Interviewer: A histidine sits on a strand of our target, a GNAT family N-acetyltransferase, among small nonpolar side chains, with arginines nearby. The binder is a nanobody, numbered sequentially rather than by an antibody scheme.

The target: MAGENASGSGRDERDGDNRASDERDGPDPRVRPGRTADADRIRELQSHLRQPSPDLLEYGLAVGAAQVSVADGRVVGYLLPVDAPNRPGVHVAELVVAPAFRREGRARGLLRAAIADADGPVTLQAHPDNDAALALYESLGFEVVERRPDAYADGDALVLRLG

The starting nanobody: EVQLVESGGGLVQAGGSLGLSCSASGLLVFAYPTGWYRQAPGKQREFVARISSSGSITYADTVKGRFTISRDNAKNTVYLQMNSLKPEDTAVYYCSSIDWLGEQYWGQGTLVTVSS

Modelled complex:
């Protein structure tokens, strides 16, 4: 899953000036906290994940931790974080943007919201073959810290950390 | 602070059944791989069963078909139902969870003794 900036043209549809890193790095107005009313739509989006965690959705909405990306009043992406045990920090357990809405910077916006809310390091897991997601994560400053054998049904996972 | 507290151990005759519980605080059992290990007297601790955050379950070959792992998210608890118990199942059973940075958390253990 790749953000708009990871696809790398010289044009930015947000049409900011070249100091646009402040605008690109600022809060994404398309992102808001998830609500219980979003649950059915988020379940539809979970179908895009290799290993969805349905139990996390109910929890993340109940505690107000989920973030969603909205287009024309409709949820088109989401992020489910889980707090790190015994220490500051969060793990991004799920991150999805609907295919028709990819390359619009929505995953980046969701990640920036989670990073802004975090009280410590942010971690996530990625498939090594997902070059677009890895490029996005590296552009945000994430570094690979571990390779876990057979963490996915179809192979290894990379663990990445920011902070 | 993470705490994992096992209960349900005891003495049982071979062929019998016993259910173990692992109550967690400070972490969510459905967010991290959580499961069971055991250590028999004089032996190394060995894997028994695990349930992942996605709900995928893995068993050690020595317990497949006899043991069942499950979880109750509302109680933040993982269970191990042990059927058709053998004297070789005698061990201290430990609940364990591992976070996304690789830190492993352990309970204090509960003793299961299977008499012949």
């Amino acid at each position: 899953m790749a953000g708009e900036n990871a696809s790398g043209s010289g044009r930015d549809e947000r049409d900011g000036d070249n100091r646009a890193s402040d605008e690109r790095d600022g809060p994404d107005p398309r992102v808001r906290p998830g609500r219980t009313a979003d649950a059915d739509r988020i379940r539809e989006l979970q179908s895009h994940l290799r290993q969805p965690s349905p139990d996390l959705l109910e929890y993340g909405l109940a505690v107000g931790a989920a973030q969603v990306s909205v287009a024309d009043g409709r949820v088109v992406g989401y992020l489910l974080p889980v707090d790190a045990p015994n220490r500051p920090g969060v793990h991004v357990a799920e991150l999805v943007v609907a295919p028709a809405f990819r390359r619009e910077g929505r995953a980046r916006g969701l990640l920036r919201a989670a990073i802004a809310d975090a009280d410590g390091p942010v971690t996530l897991q990625a498939h090594p073959d997902n070059d677009a997601a890895l490029a996005l994560y590296e552009s945000l400053g994430f570094e690979v810290v571990e390779r876990r054998p057979d963490a996915y049904a179809d192979g290894d996972a990379l663990v990445l950390r920011l902070g | 602070e993470v705490q994992l507290v096992e209960s349900g151990g005891g003495l049982v005759q071979a062929g019998g059944s016993l259910g173990l519980s692992c109550s967690a605080s400070g972490l969510l059992v459905f967010a991290y791989p959580t499961g069971w290990y055991r250590q028999a007297p004089g032996k190394q601790r060995e894997f028994v069963a695990r349930i992942s955050s996605s709900g995928s379950i893995t068993y050690a070959d020595t317990v497949k078909g006899r043991f069942t792992i499950s979880r109750d998210n509302a109680k933040n608890t993982v269970y191990l139902q042990m059927n058709s118990l053998k004297p070789e199942d005698t061990a201290v059973y430990y609940c364990s969870s591992i976070d996304w940075l690789g830190e492993q958390y352990w309970g204090q253990g509960t003793l299961v003794t299977v008499s012949s």

How do they meet?

Designer: Every structure and change in binding here comes from computation, not measurement. The nanobody's CDR3 loop reaches that histidine, His91, along with Arg87 and Arg148. CDR1 covers the target's Val82, Pro85 and a helix bearing Asp55, Leu56 and Tyr59, while CDR2 meets Gln51.

Interviewer: What comes of alanine in place of Tyr32 in CDR1, with asparagine in place of Leu101 in CDR3?

Designer: Predicted affinity is far lower. Tyr32 lies against the target's Val82 and Pro85 and hydrogen-bonds to the Asp83 backbone, while Leu101 rests on Arg87 and Thr123. Both mutations remove nonpolar surface, but the mutant's placement is too uncertain to apportion blame.

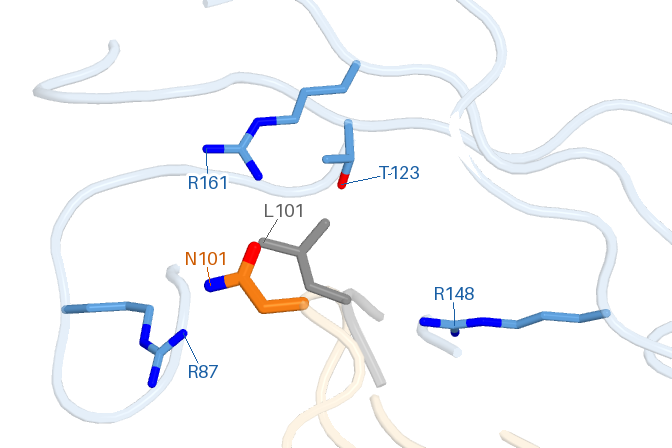
Asparagine in place of Leu101 near Arg87 and Thr123, with the old side chain gray, the new one orange and target residues blue. Dashes in these pictures mark polar contacts in a single prediction; a bond that most other predictions lack is treated as absent in the text.

Interviewer: And tyrosine in place of Leu27, glycine in place of Ser53 and isoleucine in place of Leu101?

Designer: Predicted binding is essentially unchanged. Tyr27 only grazes the target's Pro85, where leucine sits snugly, and Ile101 keeps Arg87 but loses Thr123. Gly53 makes little contact, like the serine before it, while the binder's Ser54 gains the target's Ser53. The start remains the working design.

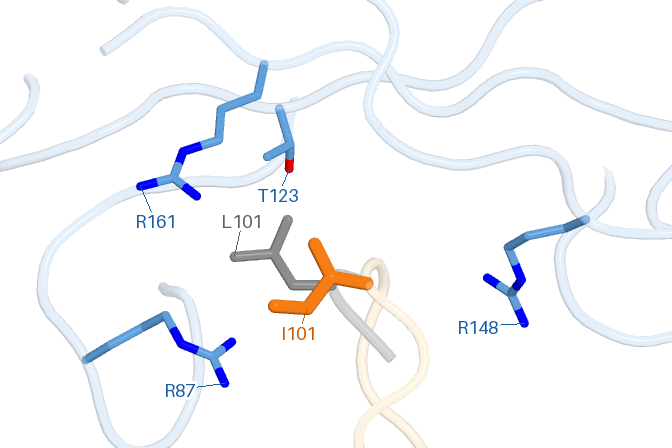
Isoleucine in place of Leu101, beside the target's Arg87 and Thr123.

Interviewer: How about arginine in place of Ser54 in CDR2, and phenylalanine in place of Trp100 in CDR3?

Designer: The pair is predicted to impair binding. Ser54 ordinarily nestles against the target's Gln51, and Trp100 both leans on and hydrogen-bonds to His91. Phenylalanine cannot make that bond, and arginine may crowd Gln51, but no reliable arrangement emerges to test either idea.

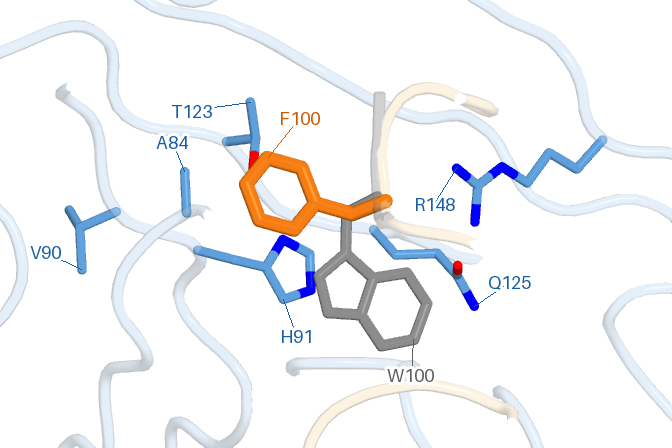
Phenylalanine in place of Trp100, with the target's His91 and Arg148.

Interviewer: Phenylalanine in place of Tyr32, with isoleucine in place of Gly102?

Designer: The modelled interaction gets weaker. Losing the tyrosine hydroxyl presumably costs the bond to the target's Asp83, and isoleucine adds bulk where glycine just brushes Arg148. How this mutant sits is unclear.

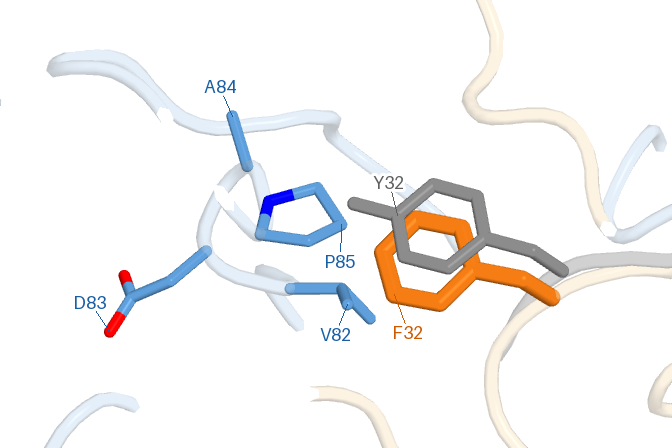
Phenylalanine in place of Tyr32, near the target's Val82, Asp83 and Pro85.

Interviewer: What about glutamine in place of Ser54 and proline in place of Trp100?

Designer: That is predicted to destabilize the complex, with no dependable structure. Proline has neither an aromatic ring for the target's His91 nor a backbone NH, which might affect Trp100's backbone bond to Arg148. The longer side chain beside Gln51 could also contribute.

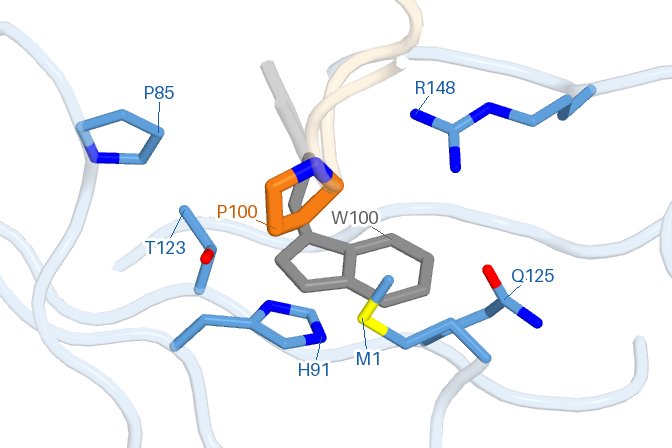
Proline in place of Trp100, near the target's His91 and Arg148.

Interviewer: Aspartate in place of Leu28 in CDR1, plus proline in place of Leu101?

Designer: Predicted affinity falls sharply. A charge replaces the leucine resting on the target's Tyr59, and proline constrains the loop beside Arg87 and Thr123. Either could hurt, though the mutant's position is unresolved.

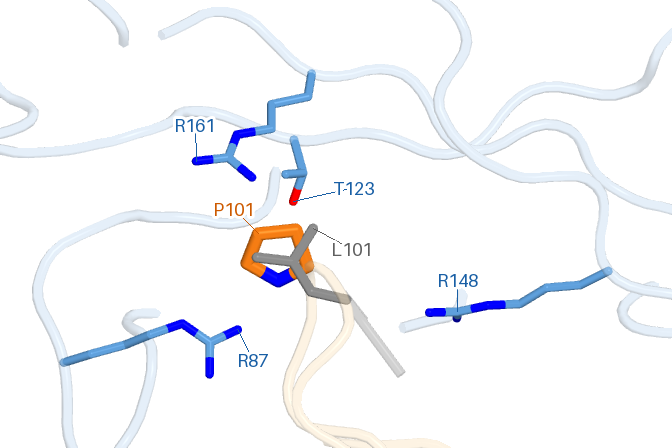
Proline in place of Leu101, beside the target's Arg87 and Thr123.

Interviewer: And tryptophan in place of both Leu28 and Ala31?

Designer: Together they are predicted to impair binding. The original residues already touch the target's Tyr59 and Val82, respectively, so large rings may not fit. Without a trustworthy structure, that stays an inference.

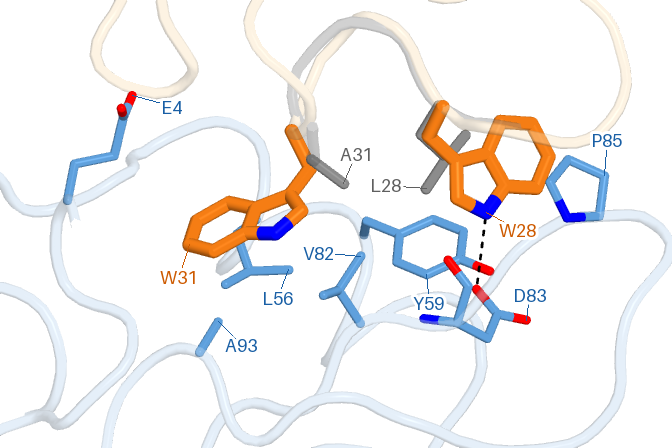
Tryptophans in place of Leu28 and Ala31, near the target's Tyr59 and Val82.

Interviewer: What happens with serine in place of Pro33 in CDR1 and phenylalanine in place of Trp100?

Designer: This mutant is predicted to stabilize the complex and becomes the working design. Phe100 gives up the hydrogen bond to the target's His91 but still lies against it, keeps the Arg148 backbone bond and gains Val82. Binder Leu27 loses Pro85. Neither residue at 33 makes lasting contact, though serine might relax the loop. Since Phe100 also appears in the weaker Arg54 mutant, its partner mutation seems to matter.

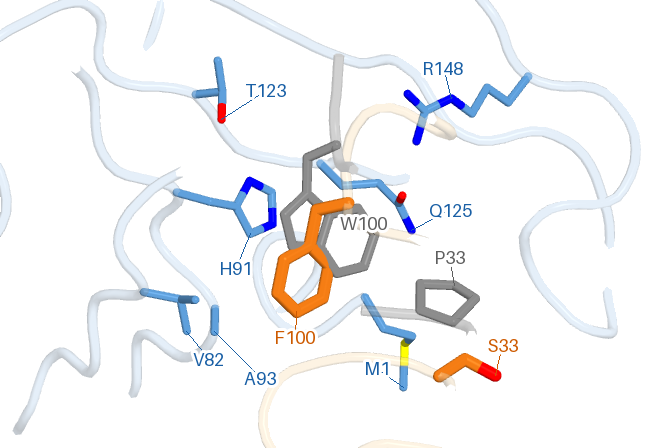
Phenylalanine in place of Trp100 and serine in place of Pro33, with the target's Val82, His91 and Arg148.

Interviewer: On that design, glycine in place of Leu101?

Designer: Predicted affinity is lower. Leucine now touches the target's Thr123 and bonds through its backbone to Arg148, whereas glycine merely skims Arg87 and Arg148. Binder Leu27 regains Pro85, but position 101 apparently needs a side chain.

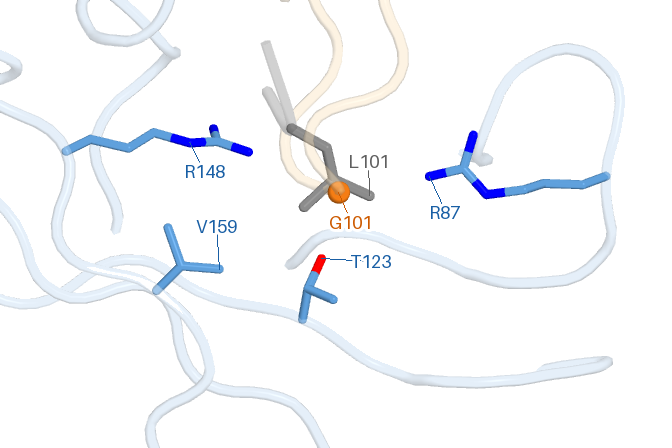
Glycine in place of Leu101, near the target's Arg87, Thr123 and Arg148.

Interviewer: Isoleucine in place of Ser52, in CDR2?

Designer: The modelled interaction gets stronger, so Ile52 is carried forward. Serine has no consistent contact, and isoleucine only brushes the target's Gln51. However, the binder's Ser53 gains a hydrogen bond to the target's Ser53, suggesting that the branched side chain helps position the loop.

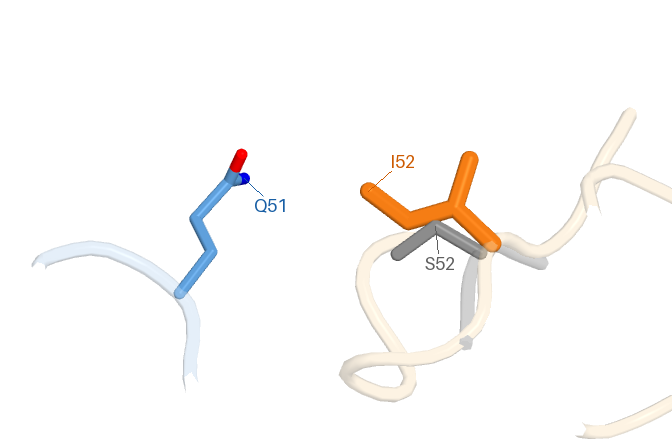
Isoleucine in place of Ser52, beside the target's Gln51.

Interviewer: How does phenylalanine in place of Leu101 fare?

Designer: It is predicted to destabilize the complex. The ring settles against the target's Arg87 and Thr123, but the backbone bond to Arg148 disappears. In this setting, the added contact seems not to repay that loss.

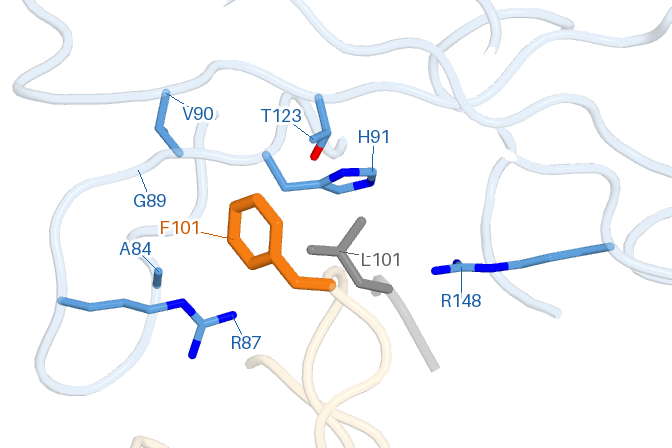
Phenylalanine in place of Leu101, among the target's Arg87, Thr123 and Arg148.

Interviewer: And aspartate in place of Ser56 in CDR2, together with phenylalanine in place of Leu101?

Designer: Predicted affinity is again lower than the working design's. Asp56 hydrogen-bonds to the target's Gln51, which serine hardly reaches, and Phe101 touches Ala84, Arg87 and Thr123. Binder Glu1 and Leu27 pick up Asn86 and Pro85. Still, residue 101's bond to Arg148 is missing.

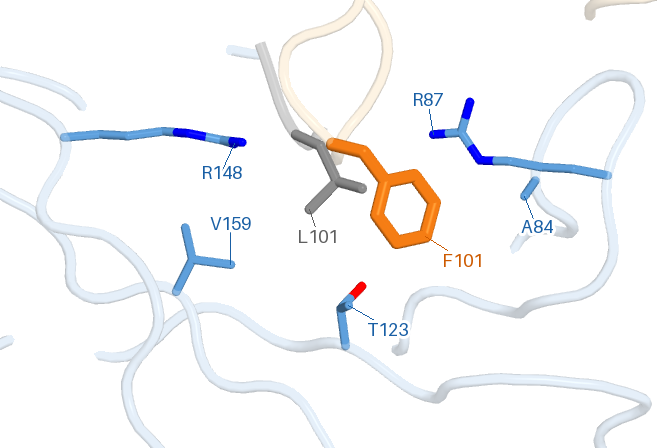
Phenylalanine in place of Leu101, near the target's Ala84, Arg87 and Thr123.

Interviewer: Suppose those two mutations come with alanine in place of Tyr32?

Designer: The trio is predicted to improve binding, and all three enter the working design. Ala32 surrenders tyrosine's contacts, and binder Ala31 and Tyr105 lose their hold on Val82 and Pro85. But Phe100 trades the target's Ala84 for Leu56, Val82 and Ala93, while Phe101 lies against Ala84, Val90, His91 and Thr123 with its Arg148 bond intact. Asp56 still bonds to Gln51.

Only Ala32 separates this from the previous mutant, so removing tyrosine probably makes room for both rings. Alongside Asn101, the same alanine belongs to a much weaker predicted complex, so context matters.

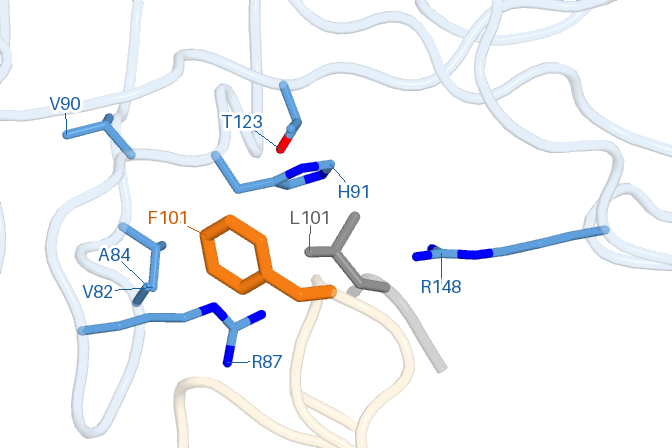
Phenylalanine in place of Leu101, with the target's Ala84, Val90, His91 and Thr123.

Interviewer: Glutamine in place of Glu103, in CDR3?

Designer: Predicted affinity holds steady, and glutamate stays. Its original salt bridge to the target's Arg87 is already gone, and neither side chain keeps a contact, so the charge appears unimportant here.

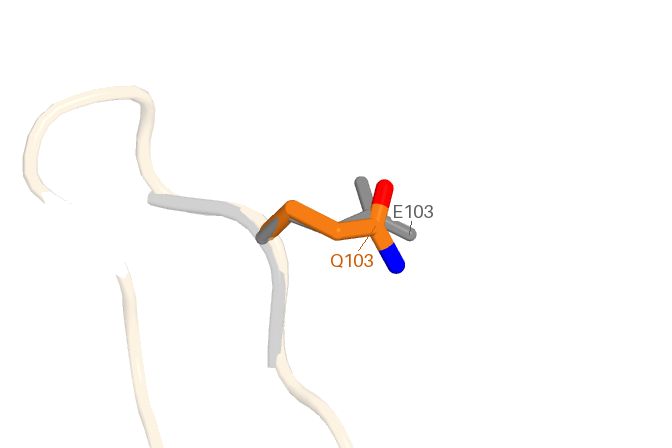
Glutamine in place of Glu103, with no target residue close enough to draw.

Interviewer: Methionine in place of Phe30, histidine in place of Phe100 and arginine in place of Gly102?

Designer: The modelled interaction gets much weaker, and the binder's orientation is uncertain. Phe30 normally covers the target's Asp55, Leu56 and Tyr59. Histidine brings polarity to Phe100's largely nonpolar surroundings, and arginine puts positive charge near Arg148. Their effects cannot be separated.

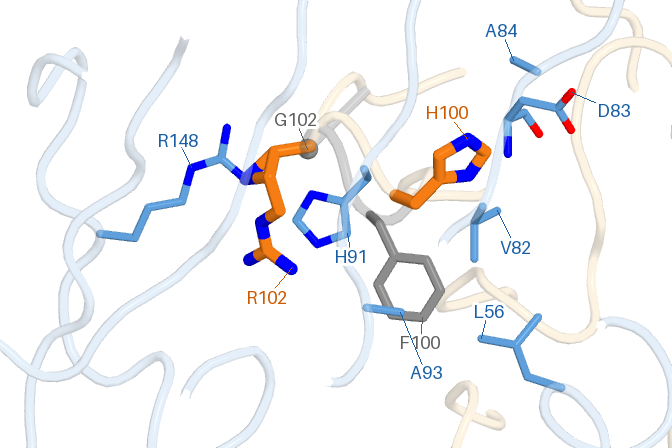
Histidine in place of Phe100 and arginine in place of Gly102, near the target's Val82, His91 and Arg148.

Interviewer: Glycine in place of Leu28, and phenylalanine in place of Tyr105 in CDR3?

Designer: These are predicted to impair binding severely. Tyr105 only skirts the target's Pro85 and Asn86, so losing leucine's contact with Tyr59 is the likelier cause, though no convincing structure confirms it.

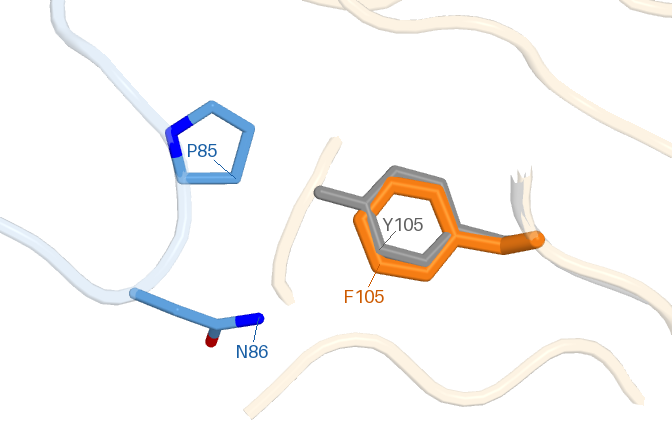
Phenylalanine in place of Tyr105, laid onto the working design's pose near the target's Pro85 and Asn86.

Interviewer: Which design comes out best?

Designer: The one carrying Ala32, Ser33, Ile52, Asp56, Phe100 and Phe101. Its predicted affinity is far higher than the start's, with moderate confidence in the interface.

Its sequence: EVQLVESGGGLVQAGGSLGLSCSASGLLVFAASTGWYRQAPGKQREFVARIISSGDITYADTVKGRFTISRDNAKNTVYLQMNSLKPEDTAVYYCSSIDFFGEQYWGQGTLVTVSS

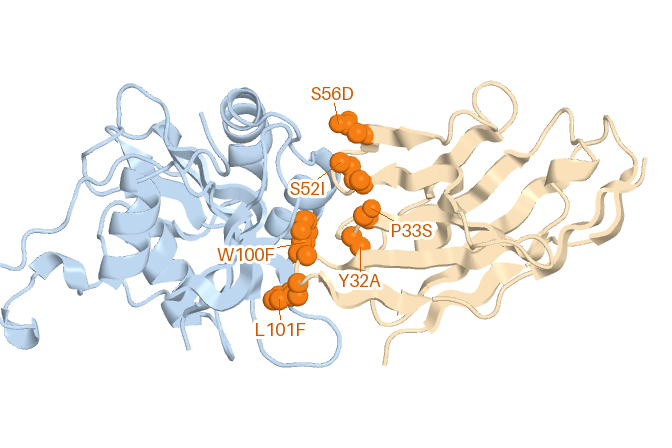
The final complex, with the target pale blue, the binder pale orange and side chains differing from the start as orange spheres.

Interviewer: So what does this target want from a binder?

Designer: The predictions favor phenylalanines at binder positions 100 and 101, around the target's His91 and its nonpolar neighbors, with backbone bonds to Arg148 and a small residue at 32 to make room. They retain Leu28 and Phe30 against the helix, Leu27 and Asp99 against Pro85, and framework Arg71 and Asn73 bonding to Asp55. In CDR2, they favor isoleucine at 52, with polar Ser53 and Asp56 bonding to the target's Ser53 and Gln51.

They argue against glycine at 101, or phenylalanine there while Tyr32 remains. More tentatively, because these mutations come in groups, they discourage proline at 100 or 101, replacing Leu28, and enlarging Ala31, Ser54 or Gly102.